The binder covers a patch of the ribonuclease P protein component from unclassified Elusimicrobiota where strands meet neighboring helices and loops. Aromatic rings and a methionine give this surface an oily center, with lysines around its edge. The binder is a 126-residue nanobody, numbered sequentially along its chain rather than by an antibody scheme.

Target sequence: MKKFAFSRTARLRLKKDFEAVFAEARKTITSDLVMWHSGGDAEKKIGLMVSKKTGGAVQRNRLKRLLREAFRLSKDELKGSARLIIYPKAGCAIKNLAQARTALDTIWHKARLKK

Starting nanobody: QVQLVESGGGLVQAGGSLRLSCAASGRSLSAFALGWFRQAPGKEREIVGAISWIDDSTYYADSVRGRVTISRDYAQNTVYLQMNSLKPEDTAVYYCAANRPRLDVDISKLGNYDYWGQGTQVTVSS

Backbone model:
Amino acid sequence: MKKFAFSRTARLRLKKDFEAVFAEARKTITSDLVMWHSGGDAEKKIGLMVSKKTGGAVQRNRLKRLLREAFRLSKDELKGSARLIIYPKAGCAIKNLAQARTALDTIWHKARLKK
Amino acid sequence: QVQLVESGGGLVQAGGSLRLSCAASGRSLSAFALGWFRQAPGKEREIVGAISWIDDSTYYADSVRGRVTISRDYAQNTVYLQMNSLKPEDTAVYYCAANRPRLDVDISKLGNYDYWGQGTQVTVSS
């Protein structure tokens, strides 16, 4: 059984935290993802929004896990602190960790967030 | 809280054009769906069109399709309604409305809008 490697401080958890990002966020769109991002505290943080149009609960939870793991493995490539909200589009092609990492890399480059 | 202020209404001759503006303050519009609605005297408020908060896709009511365009200026935190080929039947108070960022919300439905402007009058004379 795979342990969760996602720390408490790396996740946006409360409704007010999402609202704070949305209040000042910049938005970036790629073929697979939409991302809102703003400045944050000292940690890099991710929140996920996955629409019911993406699939059933099992499929949505799997996609969330893939994106969280991709973030954990790739977040050191990001400049400074950042608060991110990621929305995978209904037709996104992400099926595995490698694809999730590529999708994050693509949108981070477009948003000028990479080191 | 977001506040919405419409402007650009007025009197125009049939066949003419108007551009309405909806300026937002208090919050960035980057995460809000925006709708334009109108209410003619004695009628119920009806949708004119809307723009998605996720991908900026648009919806237009059949009565105005082909004659209106909704666009967004993120730098000015403003949404526009360009109306062309205006008809006397377009006479109404026009309202800008926004909803909170929520997944799976039908942006064409009046009941899904949380914030409303005060309205701007558009009068089209024959």

All structures and binding outcomes here are computer predictions, not measurements. Each trial changes the best binder so far, called the parent sequence, and is compared with it.

The first trial is Ile54Leu in CDR2, where the isoleucine rests against the target's Val34 and Tyr87. Per the model, the change probably leaves recognition of the target intact. Leucine keeps Tyr87 and trades Val34 for Trp36, apparently an even exchange of hydrophobic contacts. The parent sequence stays.

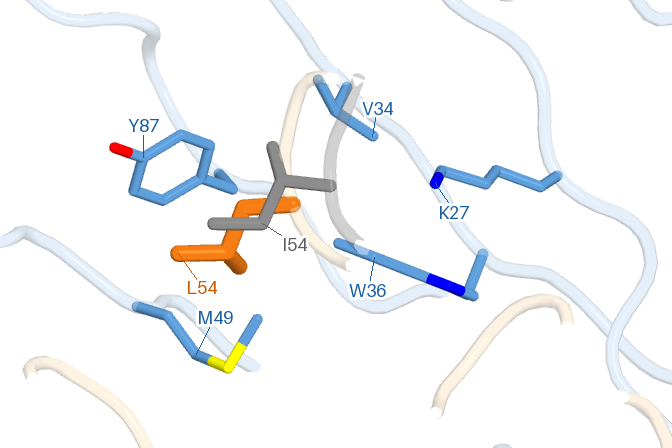
Ile54Leu near target Val34, Trp36 and Tyr87, with the old side chain gray, the new one orange and target residues blue. Each close-up shows one of several predicted models, with close polar atoms joined by dashes; only those that persist from model to model count as bonds in the text.

Next comes Asp56Phe + Asp104Ala. Asp56 forms a salt bridge with target Lys27, while Asp104, in CDR3, hydrogen-bonds to target Ser51 and the backbone of Lys52. The binder is predicted to hold on far more loosely than the parent sequence does, and it finds no reliable placement. Neither replacement can make those polar bonds, though either loss could be responsible.

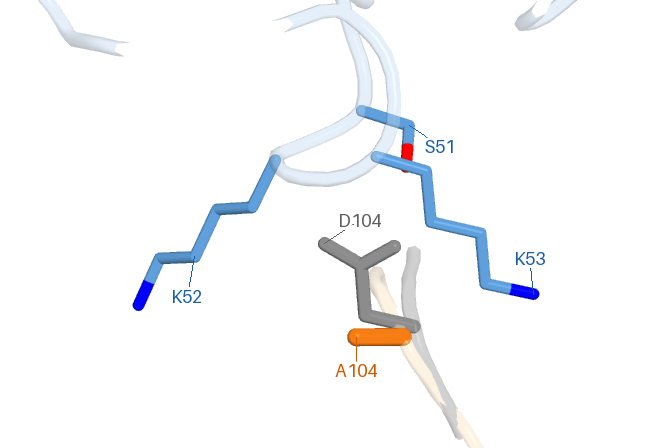
Asp104Ala, overlaid on the parent's pose, beside target Ser51, Lys52 and Lys53.

Ala31Lys + Trp53Tyr alters two residues that touch target Phe22. Trp53 also contacts target Trp36 and Met49, and its backbone bonds to Lys27. In simulations, this variant is predicted to bind far less favorably, with no dependable binding geometry. A long, charged lysine may fit poorly beside the aromatic patch, but its effect cannot be separated from the tyrosine's.

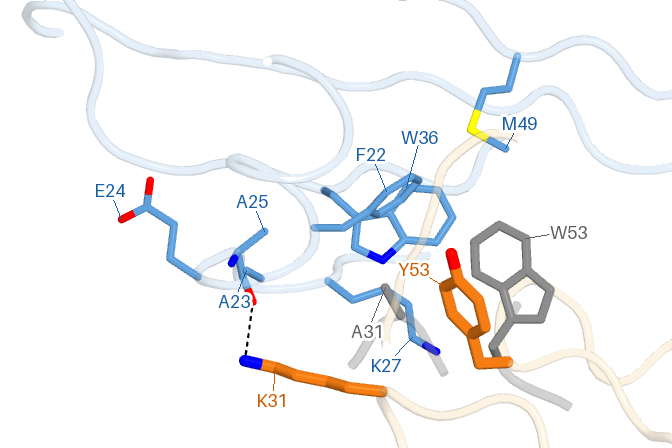
Ala31Lys + Trp53Tyr with target Phe22, Lys27, Trp36 and Met49.

Ser28Tyr + Ser30Ala changes CDR1. Ser28 grazes target Ala23 and Ala25, while Ser30 hydrogen-bonds to the backbone of Ala25 and, through its own backbone, to target Lys27 and Trp36. Predicted binding persists about unchanged. Tyr28 lies against target Phe22 and Ala23, whereas Ala30 only brushes Lys27. New packing may offset the lost bonds, and the parent sequence is retained.

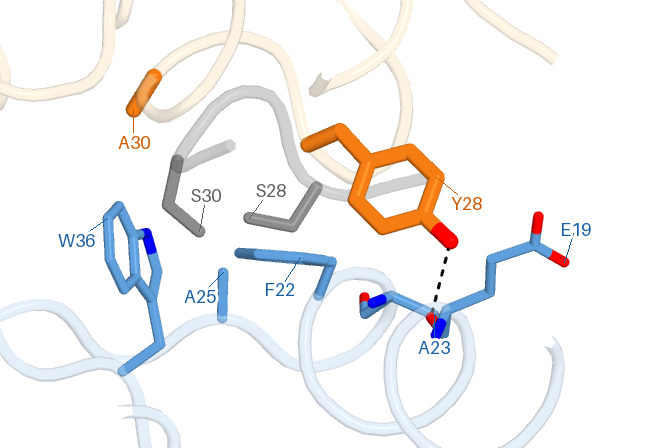
Ser28Tyr + Ser30Ala near target Phe22, Ala23, Ala25 and Trp36.

Arg27Lys + Ser28Ala replaces two binder residues that lightly touch target Ala23, with Ser28 also skimming Ala25. The modelled binder may well bind just as before. Its Lys27 makes no lasting contact, Ala28 stays peripheral, and Ser30 loses its backbone bond to target Trp36. These edge side chains seem to contribute little, and neither change is kept.

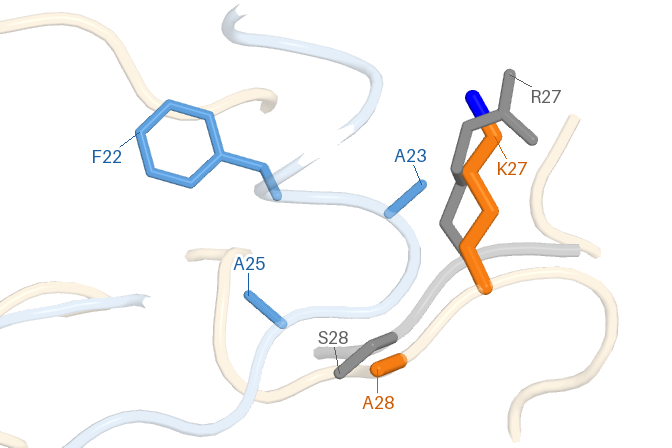
Arg27Lys + Ser28Ala beside target Phe22, Ala23 and Ala25.

Arg27Lys + Trp53Leu pairs the same peripheral arginine with the tryptophan that lies against target Phe22, Trp36 and Met49. The predicted effect is favorable, and this becomes the parent sequence. Leu53 gives up that packing but keeps the backbone bond to target Lys27, while the binder's own Lys27 still only grazes Ala23. Nearby, Ala31 reaches target Trp36, Ile54 leaves Val34, and Asp55 gains a salt bridge to target Lys53 and a hydrogen bond to Tyr87. Removing the bulky ring may let CDR2 settle differently, although Trp53Leu is not tested alone.

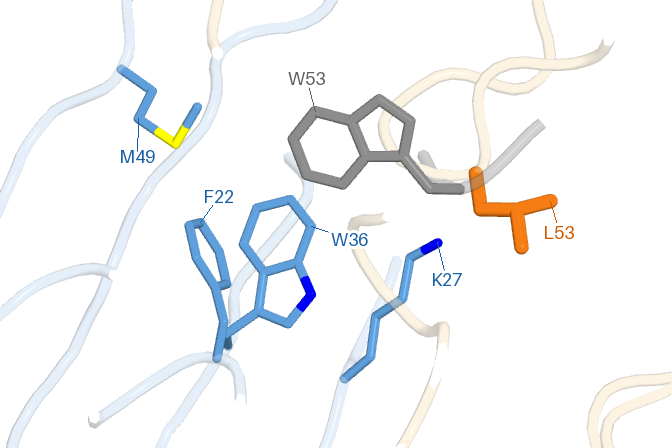
Trp53Leu with target Phe22, Lys27, Trp36 and Met49.

Leu53Asp + Leu103Asn makes two leucines polar. Leu53 bonds through its backbone to target Lys27, and Leu103 nestles against target Met49, Val50, Ser51 and Tyr87. Per the model, the pair probably impairs recognition severely, leaving the binder's position uncertain. Polar groups are costly to bury without bonding partners, which could matter at either site.

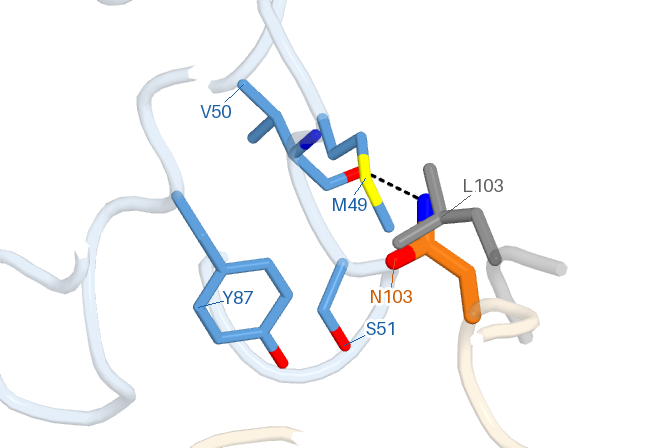
Leu103Asn among target Met49, Val50, Ser51 and Tyr87.

Asp55Leu replaces the aspartate that pairs with target Lys53 and both touches and hydrogen-bonds to Tyr87. After this change, the predicted hold is far looser than that of the parent sequence, and no credible complex emerges. Leucine has a similar shape but neither charge nor hydrogen-bond acceptors, so this single change suggests that the carboxylate is an anchor.

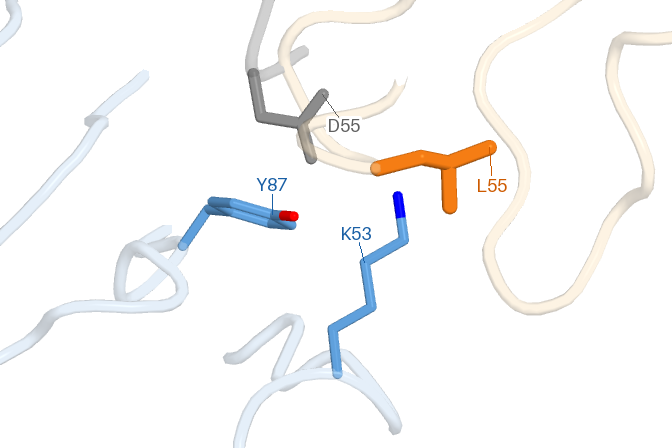
Asp55Leu, overlaid on the parent's pose, beside target Lys53 and Tyr87.

In Ser30Tyr + Asp104Ile, the outgoing serine bonds to target Lys27 and Trp36, and the aspartate to target Ser51 and the Lys52 backbone. The modelled variant binds far less favorably and cannot be placed with confidence. Tyrosine may crowd its site, and isoleucine cannot replace the aspartate's bonds. Both variants lacking Asp104 fare badly, though each carries another change.

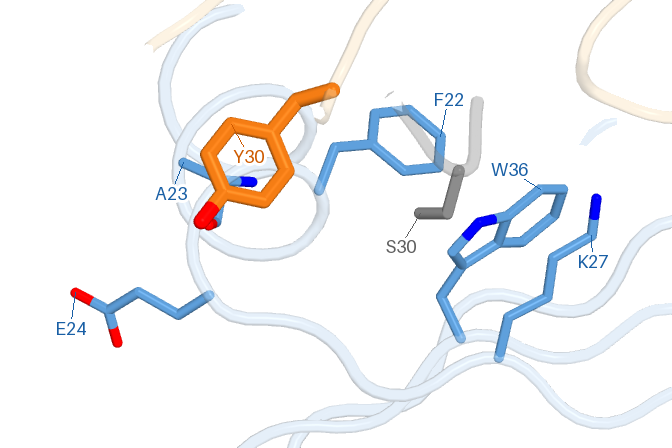
Ser30Tyr, overlaid on the parent's pose, near target Phe22, Lys27 and Trp36.

Ala31Phe + Leu103Met exchanges hydrophobic residues for others. Ala31 sits against target Phe22 and Trp36, and Leu103 against Met49 through Ser51 and Tyr87. Computed binding deteriorates sharply, and the arrangement of the complex is unresolved. Shape may be the issue: a phenyl ring needs much more room than a methyl group, and methionine lacks leucine's branch.

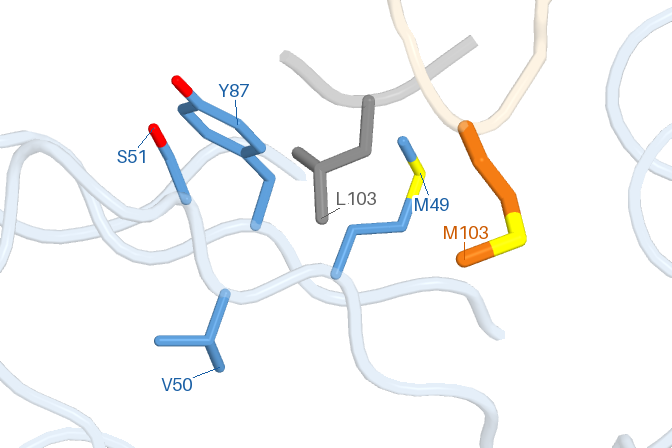
Leu103Met, overlaid on the parent's pose, with target Met49, Val50, Ser51 and Tyr87.

Ile54Phe + Leu103Gly alters two neighbors of target Tyr87. Ile54 also touches target Trp36, and Leu103 covers Met49 through Ser51. The modelled binder may well bind far less avidly, and it lacks a trustworthy orientation. Glycine removes an entire side chain and makes the loop more flexible, a plausible cause, though phenylalanine may contribute.

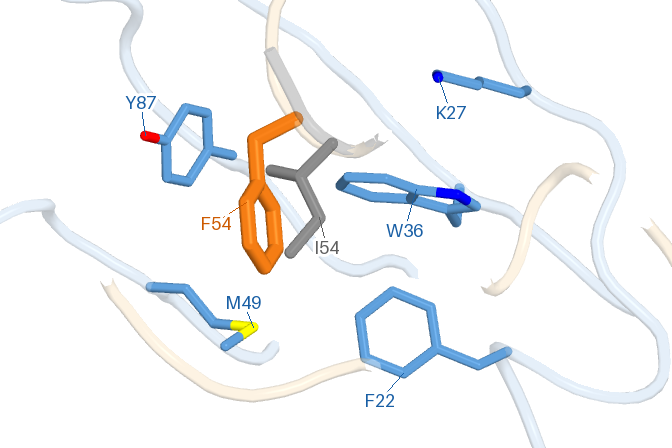
Ile54Phe near target Phe22, Trp36, Met49 and Tyr87.

Ser30Glu + Ile54Ser replaces the serine bonded to target Lys27 and Trp36 and the isoleucine touching Trp36 and Tyr87. The predicted effect is strongly unfavorable, with no convincing fit. Serine offers the aromatic rings little to lean on, and glutamate brings length and charge next to Trp36. Either could be at fault.

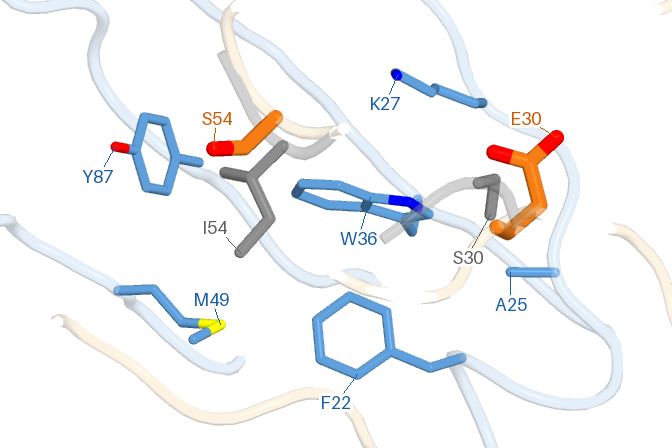
Ser30Glu + Ile54Ser with target Phe22, Lys27, Trp36 and Tyr87.

Ala33Ser adds a hydroxyl to a CDR1 residue with no lasting target contact. Per the model, it probably enhances recognition, and it joins the parent sequence. Ser33 does not engage the target either, so the contacts do not explain the gain. An effect on the binder's own loops is possible.

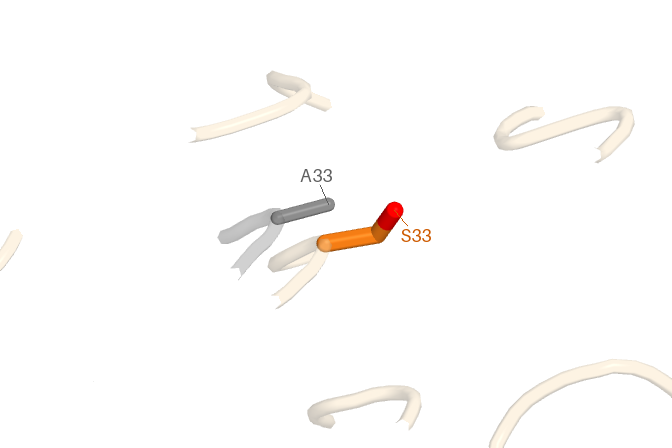
Ala33Ser, with no target residue close enough to be drawn.

Ser30Lys + Ile54Tyr enlarges the serine that bonds to target Lys27 and Trp36 and the isoleucine that meets Trp36 and Tyr87. The predicted hold is about as tight as that of the parent sequence, which stays. Tyr54 adds target Met49 and Leu53 reaches Trp36, but Lys30 makes only glancing contacts, Ala31 leaves Trp36, and Asp55 loses Tyr87. The gains and losses appear to cancel.

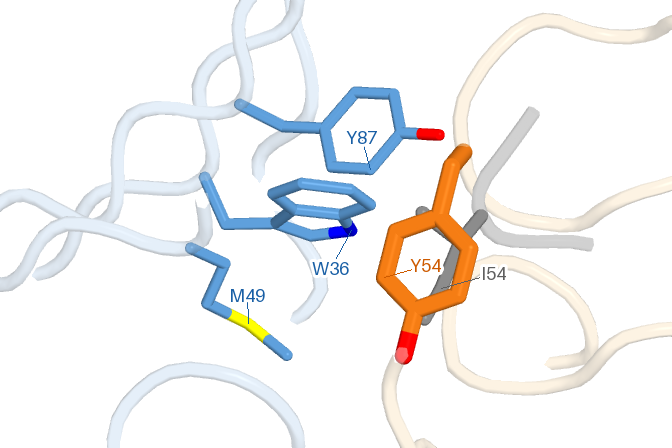
Ile54Tyr against target Trp36, Met49 and Tyr87.

Ile54Thr + Arg100Met changes that same isoleucine, beside target Trp36 and Tyr87, and a CDR3 arginine close to the like charge of target Lys15. In simulations, the variant is predicted to bind less favorably than the parent sequence. Thr54 still touches both rings, Met100 skims target Glu19, and Ser57 loses a hydrogen bond to target Lys53. Any relief from charge repulsion may be outweighed by threonine's smaller, more polar surface, but the two changes are not separated.

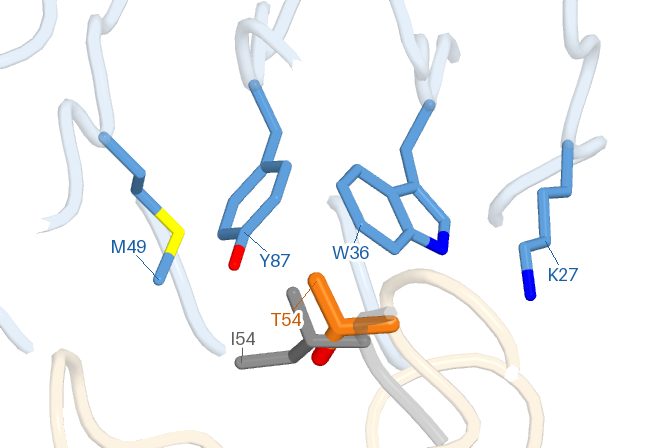
Ile54Thr near target Trp36, Met49 and Tyr87.

Ser52Asn + Ile54Leu combines a CDR2 serine that makes no stable target contact with the isoleucine lying against target Trp36 and Tyr87. Predicted binding improves, and both changes enter the parent sequence. Asn52 stays off the target, while Leu54 spans Phe22, Trp36, Met49 and Tyr87. Ile54Leu was neutral when Trp53 touched Phe22 and Met49, so leucine may now use space that the tryptophan vacated. Asn52 could also help by shaping the loop.

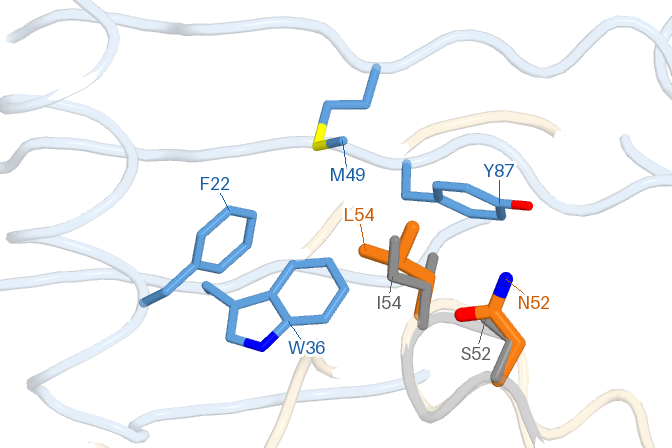
Ser52Asn + Ile54Leu with target Phe22, Trp36, Met49 and Tyr87.

Ser30Arg changes only the serine that hydrogen-bonds to target Trp36 and, by its backbone, to target Lys27. The modelled binder may well bind far less avidly. Arg30 bonds to the target's Ala25 backbone and leans on Trp36. Salt bridges form from binder Lys27 to target Glu19 and from Asp56 to target Lys27, and Leu54's backbone bonds to Tyr87. However, Asp55 loses Tyr87, and framework Tyr74 loses its bond to target Lys27. The new bonds apparently fail to compensate for the disturbed ones.

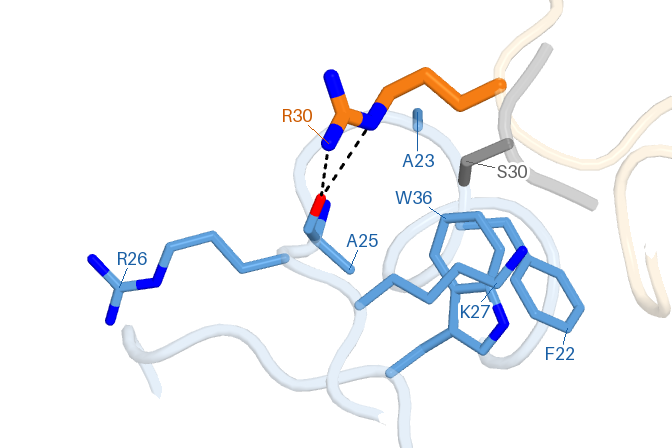
Ser30Arg near target Phe22, Ala25, Lys27 and Trp36.

Ser30Asp puts a negative charge in place of the same serine, beside target Lys27 and Trp36. The predicted effect is strongly unfavorable. Asp30 forms a salt bridge with that lysine and bonds to Trp36, but the binder shifts. Ser57, Pro101 and Leu103 pick up target Lys53, Trp36 and Phe18 respectively, while Ala31 leaves Phe22 and Trp36 and Leu53 loses its backbone bond. An attractive charge pair seems to come at the expense of the overall fit.

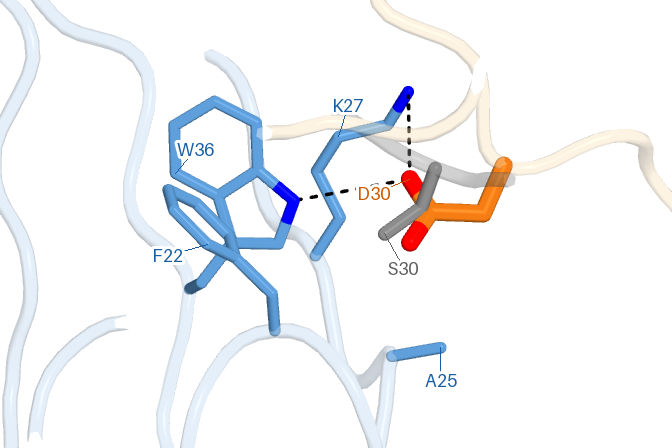
Ser30Asp near target Phe22, Ala25, Lys27 and Trp36.

The best design carries Arg27Lys + Ala33Ser + Ser52Asn + Trp53Leu + Ile54Leu. It is predicted to bind far better than the starting nanobody, with moderate confidence in the modelled interface.

Final nanobody: QVQLVESGGGLVQAGGSLRLSCAASGKSLSAFSLGWFRQAPGKEREIVGAINLLDDSTYYADSVRGRVTISRDYAQNTVYLQMNSLKPEDTAVYYCAANRPRLDVDISKLGNYDYWGQGTQVTVSS

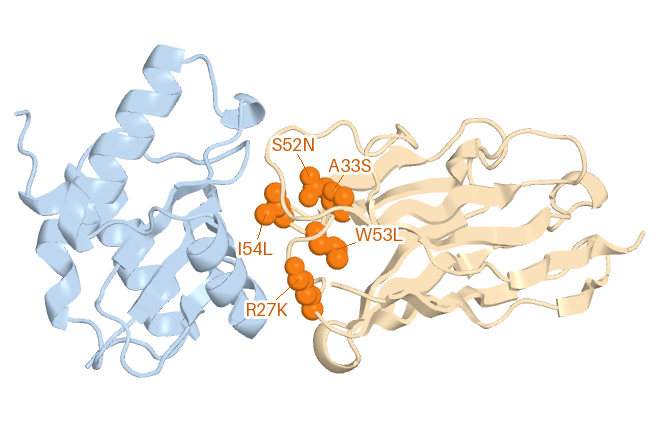
The final complex, with the target pale blue, the binder pale orange and the side chains that differ from the start as orange spheres.

For this target, the predictions favor close hydrophobic cover of Phe22, Trp36, Met49 and Tyr87. The binder supplies it with a small Ala31, Pro101 and leucines at 54 and 103, with leucine preferred to tryptophan at 53 in the pairing tried. Position 54 also accommodates isoleucine or, in one pairing, tyrosine. Variants that enlarge Ala31, replace Leu103 or put a small polar residue at 54 all fare worse, though always with a second change.

Around this center, the predictions favor polar anchors: Asp55 for target Lys53 and Tyr87, Asp104 for Ser51 and the Lys52 backbone, and Tyr74 and the backbones of residues 30 and 53 for target Lys27. Hydrophobic replacements for those aspartates are best avoided, with the clearest evidence at 55. Serine is the safest choice at 30, where alanine and lysine are tolerated in pairs but arginine and aspartate each do serious harm despite the salt bridges they bring. Away from the contacts, the predictions also favor serine at 33.